The target is a LIM zinc-binding domain-containing protein from the leotiomyceta fungi, and the sequence used here may be just one of its domains. The binding site spans helices, strands and loops, and the binder is an antibody Fv with a heavy and a light chain.

Target sequence: MASESRNSHEDSAVPQKDSDQIQTPPPKFVVVKVFDSKRELTLHRLSSSTPFTCGRCNKDKTAKLVATYRNHWNDLRCNACYGELLLKD

Starting design: VH: QVQLQQSGPRLVRPSQTLSLTCAISGDSDGARYAYWSWIRQSPSRGLEWLGRTFPVDGDDNEYAVSVKSRITVNPDTSRNQFTLQLNSVTPEDTALYYCARSRFKDSHYYLDYWGQGTLVTVSS VL: QSALTQPASVSGSPGQSITISCTGTSSDIGGGNYVTWYQQHPDKAPKVLLYYVDRRPSGVSSRFSGSKSGNTASLTISGLQAEDQADYHCSSVDSSDRIVFGGGTKLTVL

Structure prediction before any mutation:
Amino acid sequence: MASESRNSHEDSAVPQKDSDQIQTPPPKFVVVKVFDSKRELTLHRLSSSTPFTCGRCNKDKTAKLVATYRNHWNDLRCNACYGELLLKD
Amino acid sequence: QVQLQQSGPRLVRPSQTLSLTCAISGDSDGARYAYWSWIRQSPSRGLEWLGRTFPVDGDDNEYAVSVKSRITVNPDTSRNQFTLQLNSVTPEDTALYYCARSRFKDSHYYLDYWGQGTLVTVSS
Amino acid sequence: QSALTQPASVSGSPGQSITISCTGTSSDIGGGNYVTWYQQHPDKAPKVLLYYVDRRPSGVSSRFSGSKSGNTASLTISGLQAEDQADYHCSSVDSSDRIVFGGGTKLTVL
Repeated sequence: MASESRNSHEDSAVPQKDSDQIQTPPPKFVVVKVFDSKRELTLHRLSSSTPFTCGRCNKDKTAKLVATYRNHWNDLRCNACYGELLLKD
Repeated sequence: QVQLQQSGPRLVRPSQTLSLTCAISGDSDGARYAYWSWIRQSPSRGLEWLGRTFPVDGDDNEYAVSVKSRITVNPDTSRNQFTLQLNSVTPEDTALYYCARSRFKDSHYYLDYWGQGTLVTVSS
Repeated sequence: QSALTQPASVSGSPGQSITISCTGTSSDIGGGNYVTWYQQHPDKAPKVLLYYVDRRPSGVSSRFSGSKSGNTASLTISGLQAEDQADYHCSSVDSSDRIVFGGGTKLTVL
């Protein structure tokens, strides 16, 4: 009844750094205020206008406001798309 | 259901500041997530978009190049309003002024609710 | 000096179809489907007739249709009616996300 070696391979420490890095603002984003989340969107105010690409409209933006989807800093929304997703017809 | 009501003076002297207010009603959700614009209309220039503001801190403003040096558009969220200030006016600023909601949808800005209009005359 | 070019006036008889053009540049109309048409009756604020080239808001008659090719957008009104007599304005968004308008077109229904 050898449960053999596979159990020790489960213990290999696969880093979760990709998940942690996605939820941590990259250094260029200096966050000074975080607004309450709504529909998994979290708006952030930055200390200065910062360039980024919106993950929804795919336009390049330079702004002091940026939203994350599901707290993922690789999935950003500009103000216009943030408003569109939250504004009901 | 959104309603926009404009107020402000109808006669302004040259070199003064034109100030208009737009009060927003009938939309407890939409006022927070839309842009708010000022537009003017004259026979010689037709419709002319002047600028917009976003309600959160007003840091995402954009202005028409023709007025950028003289214009400010600011939200007043405590009063559910937004304002236009246009400095150093001349008779060429005589126009019918509108406020409107700037809806962003499908990567496009358009103006889906308009105020009643305020005719502003700039003259001595 | 409107950013977009429209004819100053067009006319038609009841039941006919008419088309209003709106010509811009590669930086606005040519850059995407960023075309809005507004209808304005006398002494009234404009109201949205079409957005995103050809999308009708609720309550807008299917007699109004839109298209675009290159830098030119078109509004077509079929089955012309007396109440269609109004000013028509096109708009777009330039590369800096500024709203720009055409000079407007006065439609007369004969």

On the target, the site includes a helical stretch from Asn79 to Leu86, the loop residues Leu87 and Asp89 beyond it, and strand residues such as Phe35, Leu43, Arg45 and Leu65. Numbering runs sequentially along each chain and follows no antibody scheme. All structures and binding outcomes here are computed, not measured. Each candidate is compared with the baseline, the best design so far.

Problem: Heavy Tyr33, in CDR-H1, rests against target Tyr82, Gly83 and Leu86. Can you tell whether Y33R damages the interface?

Solution: Yes, binding likely suffers badly, and the candidate cannot be placed on the target with confidence. A flexible, charged arginine is probably a poor substitute for a flat ring on this uncharged patch of helix.

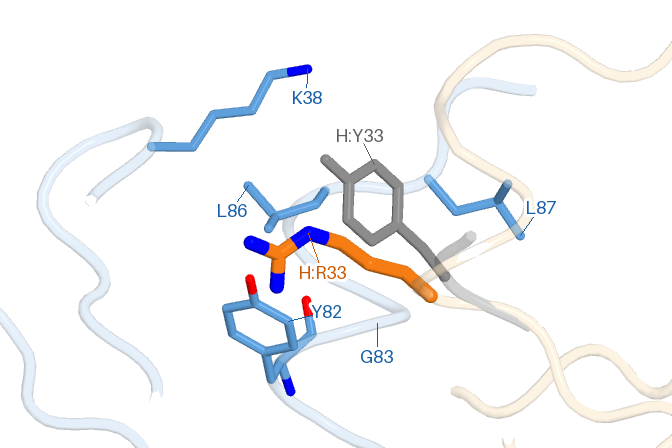
Heavy Y33R, with the old side chain in gray, the new one in orange, and target Lys38, Tyr82, Gly83, Leu86 and Leu87 in blue. Each close-up shows one of several predicted models, with close polar atoms joined by dashes; the text goes by what most predictions agree on, which may be fewer bonds.

Problem: Heavy Arg101, in CDR-H3, only grazes target Leu87. If we make R101W, do we lose affinity?

Solution: Yes, predicted affinity falls steeply, and no reliable pose emerges. So faint a contact does not explain the loss, though the arginine may help to shape its own loop.

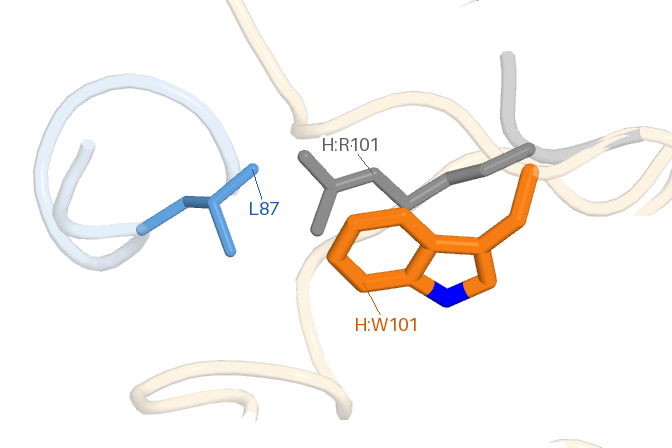
Heavy R101W beside target Leu87.

Problem: Y33T puts a small, branched residue where heavy Tyr33 meets target Tyr82, Gly83 and Leu86. Does it improve binding, or is it a liability?

Solution: It is predicted to be a serious liability, and the binding geometry becomes uncertain. Threonine keeps a hydroxyl but presumably cannot cover the surface that the ring does.

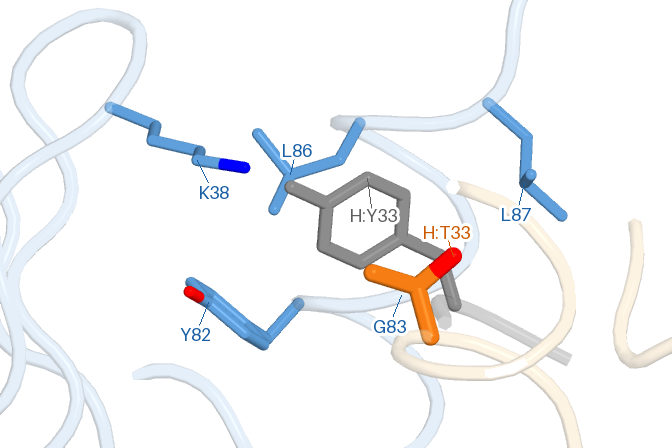
Heavy Y33T with target Lys38, Tyr82, Gly83, Leu86 and Leu87.

Problem: Heavy Val56, in CDR-H2, sits against target Phe35, Leu43 and Leu65. Does V56L make the association less stable?

Solution: No, the modelled association becomes much more stable, and V56L enters the baseline. In place of the valine's packing, heavy Leu56 makes a backbone hydrogen bond to target Arg45. Heavy Asp57 trades its salt bridge with target Arg45 for a hydrogen bond to target Asn79, while heavy Asp59 gains a salt bridge with target Lys64. The benefit may come from the longer side chain reseating the whole loop.

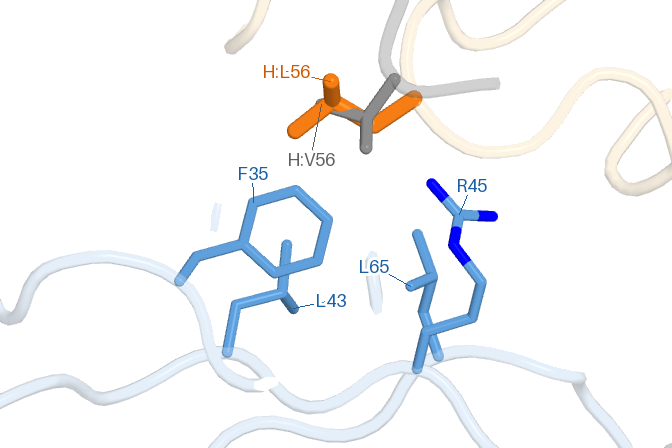
Heavy V56L with target Phe35, Leu43, Arg45 and Leu65.

Problem: Heavy Asp106, in CDR-H3, makes a backbone hydrogen bond to target Glu84, leaving two negative charges close together. Can you tell whether D106H improves or worsens binding?

Solution: It worsens predicted binding, and the histidine finds no lasting contact. Elsewhere, heavy Ala34 meets target Leu87 and heavy Arg103 forms a salt bridge with target Glu84, but heavy Arg32 approaches the similarly charged target Lys38. Losing the backbone bond may cost more than removing the acid saves.

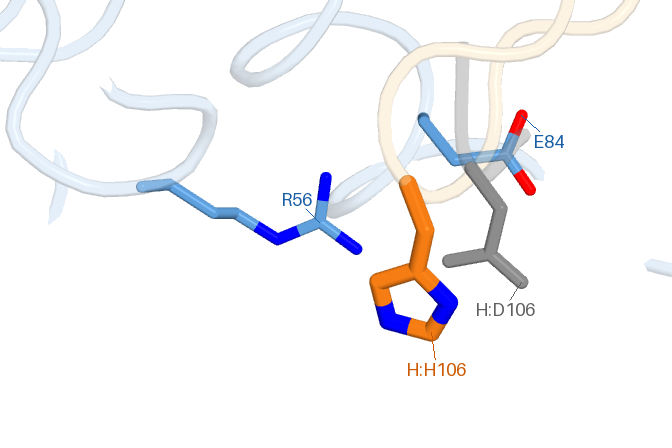
Heavy D106H with target Arg56 and Glu84.

Problem: Heavy Asp60, in CDR-H2, lies against target Asn79 and hydrogen-bonds to it. Is the interaction with the target likely to be reinforced by D60I?

Solution: No, it is likely to be severely undermined, with no trustworthy pose remaining. Isoleucine's side chain cannot accept a hydrogen bond, which probably deprives the target's amide of a partner.

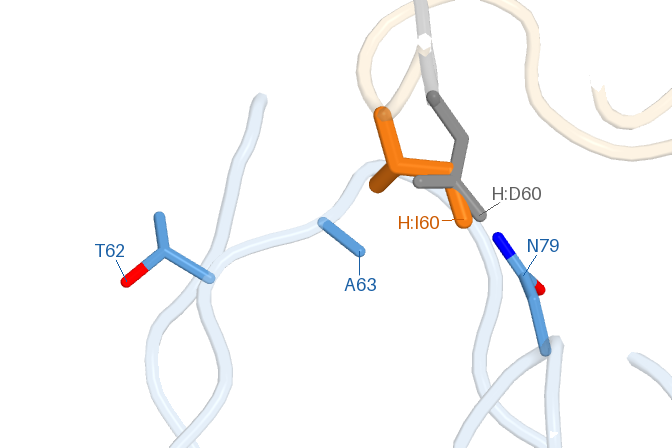
Heavy D60I with target Thr62, Ala63 and Asn79.

Problem: Heavy Asp57 touches target Leu65 and hydrogen-bonds to target Asn79. Would you expect D57Y to damage the interface?

Solution: Yes, binding likely suffers greatly. The tyrosine reaches target Phe35 and Leu43 and makes a backbone hydrogen bond to target Arg45, but the binder shifts. Although new polar contacts form elsewhere, heavy Tyr33 leaves target Tyr82, heavy Leu56 loses its backbone bond, and heavy Asp59 exchanges target Lys64 for Arg45 as its salt-bridge partner. Fitting in the ring seems to disturb a better arrangement.

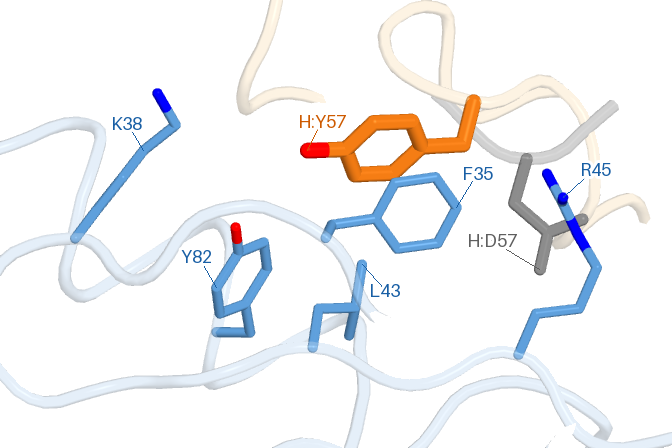
Heavy D57Y with target Phe35, Lys38, Leu43, Arg45 and Tyr82.

Problem: D60A trims heavy Asp60, a hydrogen-bond partner of target Asn79, to a methyl group. Does it make the association less stable?

Solution: Yes, the computed association is far less stable. Alanine only brushes target Leu65 and Asn79. Among other rearrangements, target Asn79 gains a hydrogen bond from heavy Tyr35 but loses its bond with heavy Asp57 and its packing with heavy Phe54. Since both a small and a bulky nonpolar residue fare poorly, the missing carboxylate is the likely cause.

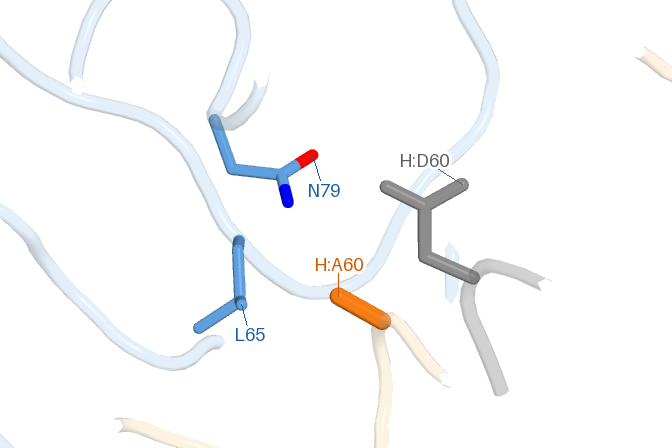
Heavy D60A with target Leu65 and Asn79.

Problem: In this baseline, heavy Tyr33 covers target Tyr82, Gly83, Leu86 and Leu87. Does Y33S improve binding, or is it a liability?

Solution: It is a major liability in the prediction, which settles on no dependable pose. Like threonine, serine is probably too short to span this patch.

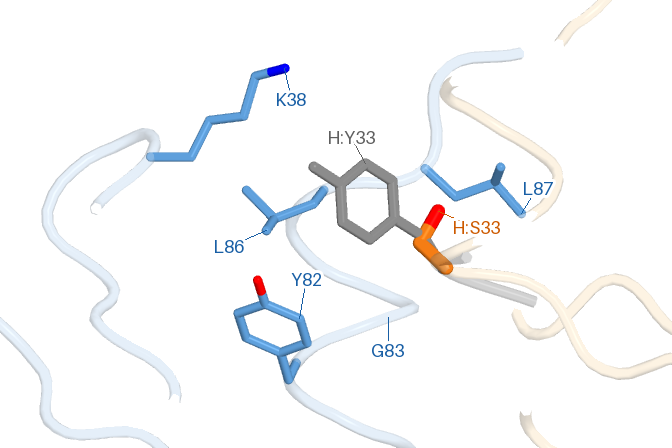
Heavy Y33S with target Lys38, Tyr82, Gly83, Leu86 and Leu87.

Problem: Y33W replaces heavy Tyr33 with a larger aromatic residue on that same patch. If we make it, do we lose affinity?

Solution: Yes, expected affinity drops sharply, and the binder's placement is again uncertain. Aromatic character alone appears insufficient, so tyrosine's particular size and shape, or its hydroxyl, may matter.

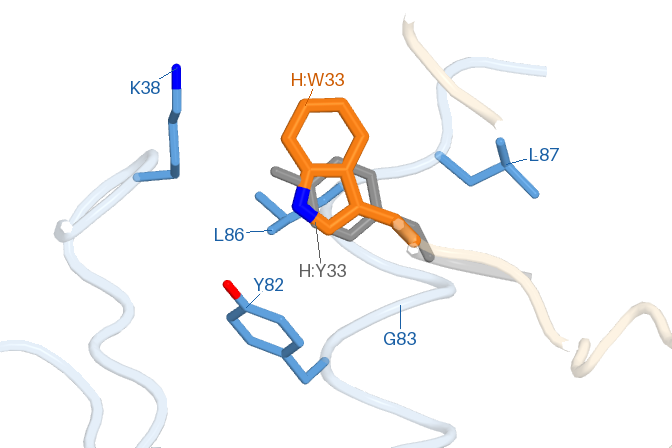
Heavy Y33W with target Lys38, Tyr82, Gly83, Leu86 and Leu87.

Problem: Heavy Arg103, in CDR-H3, leans on target Leu87 and forms a salt bridge with target Asp89. Can you tell whether R103N improves or worsens binding?

Solution: It greatly worsens predicted binding and yields no convincing complex. Arginine offers a long stem for packing and a positive tip for the acid, and asparagine probably serves neither role.

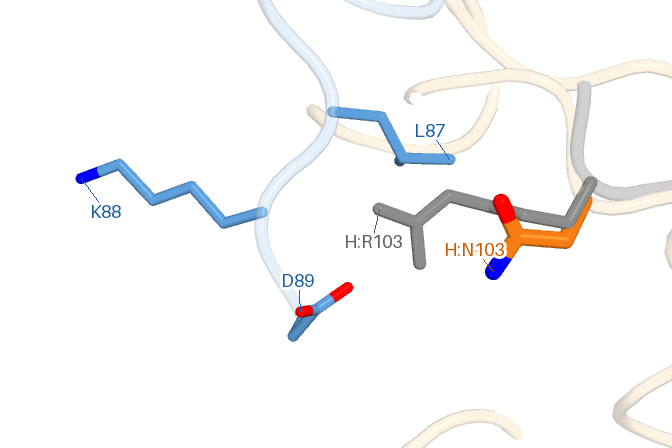
Heavy R103N with target Leu87, Lys88 and Asp89.

Problem: Heavy Arg101 still makes only glancing contact with target Leu87. Is the interaction likely to be reinforced by R101V?

Solution: No, it is likely to be strongly undermined. Valine holds no stable contact, and the binder moves. New contacts form, including heavy Leu56 against target Tyr82, but heavy Tyr33 and Tyr35 lose their packing against target Tyr82 and Ala80, respectively. Together with R101W, this suggests that the arginine supports the binding geometry indirectly.

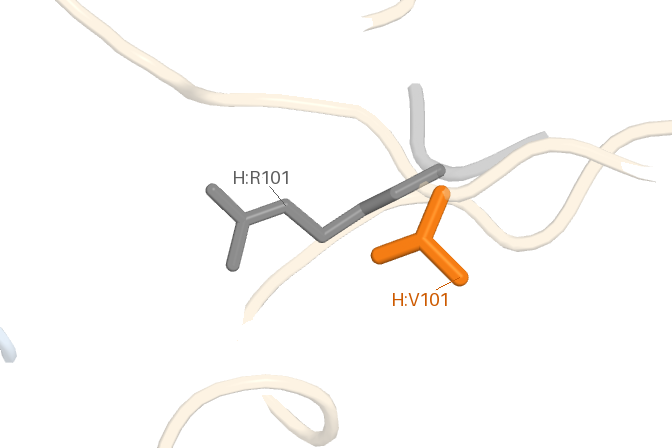
Heavy R101V, with no target residue near enough to draw.

Problem: Heavy Phe104, in CDR-H3, nestles against target Ala80, Cys81 and Glu84. Can you tell whether F104K damages the interface?

Solution: Yes, binding likely suffers heavily, and no pose can be trusted. Lysine might look like a partner for target Glu84, but a broad ring against the helix seems to be worth more than an opposite charge.

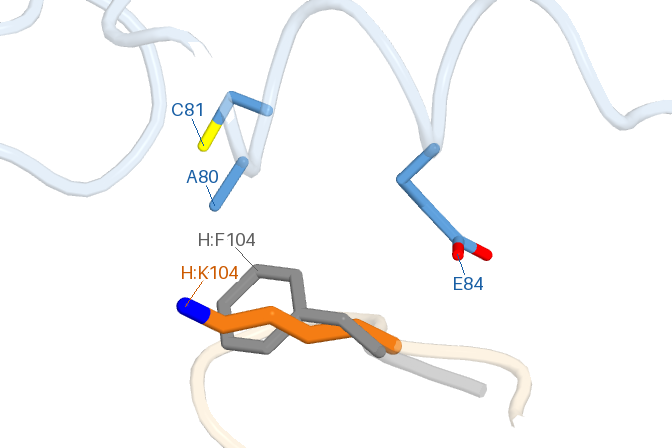
Heavy F104K with target Ala80, Cys81 and Glu84.

Problem: Heavy Pro55, in CDR-H2, has no consistent contact with the target. Does P55L make the association less stable?

Solution: No, the modelled association becomes more stable, and P55L joins V56L in the baseline. The leucine has no consistent contact either, but other residues adjust. Heavy Tyr33 gains target Lys38, heavy Tyr35 hydrogen-bonds to target Asn79, and heavy Phe54 reaches target Tyr82. In exchange, heavy Tyr33 releases target Leu87, and heavy Leu56 and Asp57 lose their hydrogen bonds. Removing proline's backbone constraint may let the loop settle more favorably.

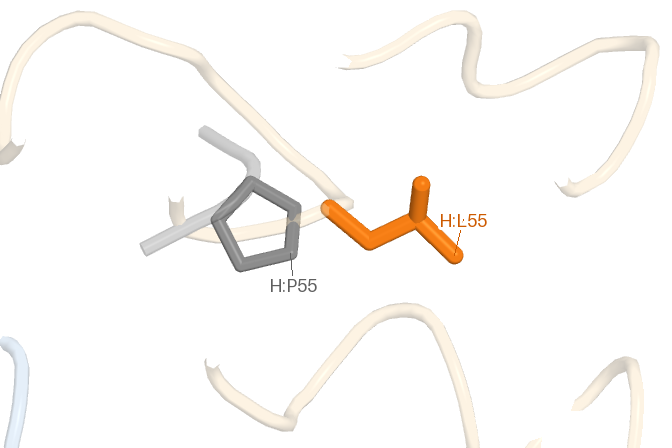
Heavy P55L, with no target residue near enough to draw.

Problem: Heavy Asp60 now touches target Leu65 as well as its hydrogen-bond partner, target Asn79. Would you say D60S improves or worsens binding?

Solution: It worsens predicted binding. Serine only skims those two residues, and the hydrogen bond is gone. A polar group apparently does not suffice without aspartate's reach or charge.

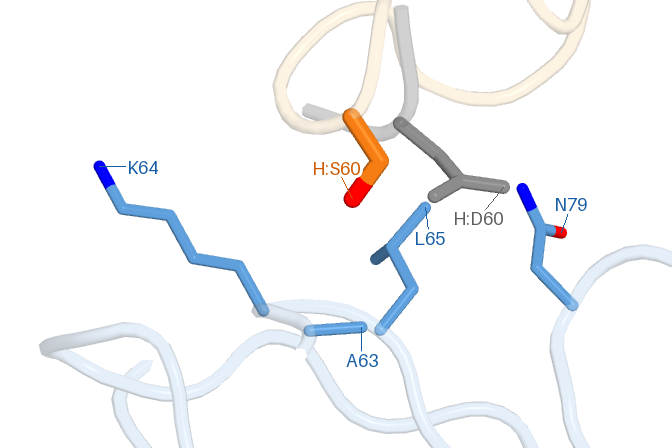
Heavy D60S with target Ala63, Lys64, Leu65 and Asn79.

Problem: Heavy Asp106 still has its backbone hydrogen bond to the like-charged target Glu84. Is the interaction likely to be reinforced by D106K?

Solution: No, it is likely left much as it is, so the baseline keeps aspartate. Lysine preserves the backbone bond and removes the like-charge pairing, but forms no salt bridge. Set beside D106H, which loses that bond, this suggests that backbone position matters more here than charge.

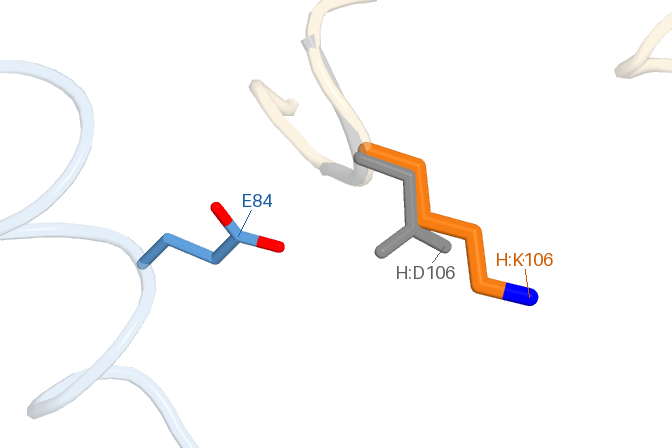
Heavy D106K beside target Glu84.

Problem: Heavy Phe54, in CDR-H2, lies across target Asn79, Tyr82 and Gly83. Would you expect F54H to damage the interface?

Solution: Yes, binding likely suffers a great deal. Histidine touches and hydrogen-bonds to target Asn79 but no longer covers target Tyr82 or Gly83. Light Asp97 gains a salt bridge with target Lys59, while losses elsewhere include the bond from heavy Tyr35 to the backbone of target Ala80. The new polar contacts probably cannot repay the loss of the larger, hydrophobic ring.

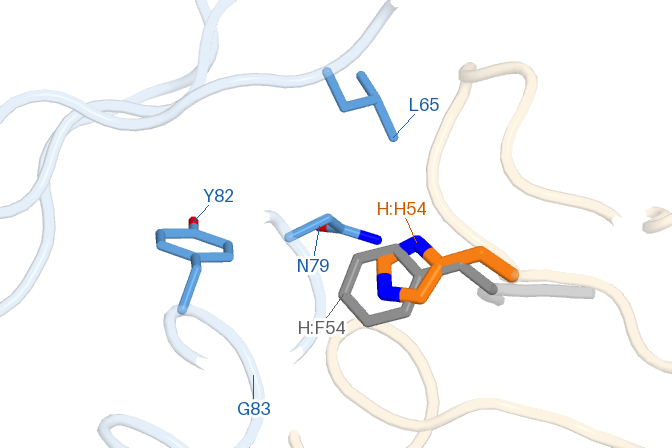
Heavy F54H with target Leu65, Asn79, Tyr82 and Gly83.

Problem: F104Y adds a hydroxyl to heavy Phe104, the ring against target Ala80, Cys81 and Glu84. If we make it, do we lose affinity?

Solution: No, predicted affinity is about the same, and the baseline keeps phenylalanine. Tyrosine touches the same residues, which suggests that the ring does the work and the hydroxyl is simply tolerated.

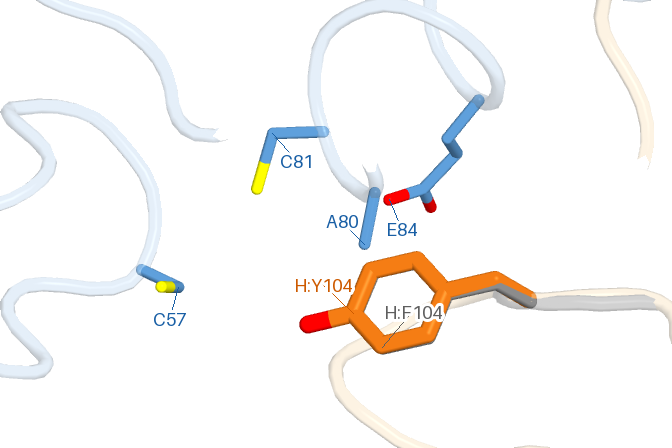
Heavy F104Y with target Cys57, Ala80, Cys81 and Glu84.

The best design overall carries heavy V56L+P55L and is predicted to bind far better than the start.

Final design: VH: QVQLQQSGPRLVRPSQTLSLTCAISGDSDGARYAYWSWIRQSPSRGLEWLGRTFLLDGDDNEYAVSVKSRITVNPDTSRNQFTLQLNSVTPEDTALYYCARSRFKDSHYYLDYWGQGTLVTVSS VL: QSALTQPASVSGSPGQSITISCTGTSSDIGGGNYVTWYQQHPDKAPKVLLYYVDRRPSGVSSRFSGSKSGNTASLTISGLQAEDQADYHCSSVDSSDRIVFGGGTKLTVL

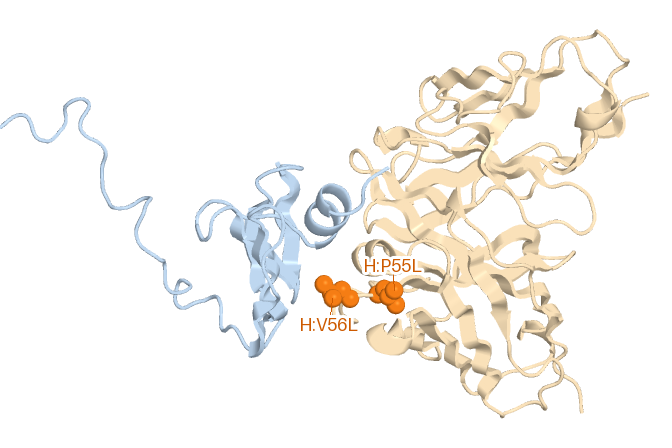
The whole final complex, with the target in pale blue, the binder in pale orange, and the side chains of heavy V56L+P55L as orange spheres.

For this target, the predictions favor a binder that lays aromatic rings along the helix from Asn79 to Leu86. That means tyrosine at heavy 33, phenylalanine at heavy 54, and either one at heavy 104. Heavy Tyr35 adds hydrogen bonds to the same helix, and light Asp97 pairs with target Lys61, though neither is tested by mutation.

Around the rings, they favor aspartate at heavy 60 for target Asn79, aspartate at heavy 57 near target Arg45, and arginines at heavy 101 and 103, both of which form salt bridges with target Asp89 in the final model. Leucines are preferred at heavy 55 and 56, probably for how they seat CDR-H2, while heavy 106 accepts aspartate or lysine, each keeping the backbone bond to target Glu84.

The predictions argue against resizing or removing the ring at heavy 33, placing histidine at heavy 54 or 106, or trading the ring at heavy 104 for lysine. They also disfavor neutral replacements for the charged residues at heavy 57, 60, 101 and 103, even where a side chain seems hardly to touch the target.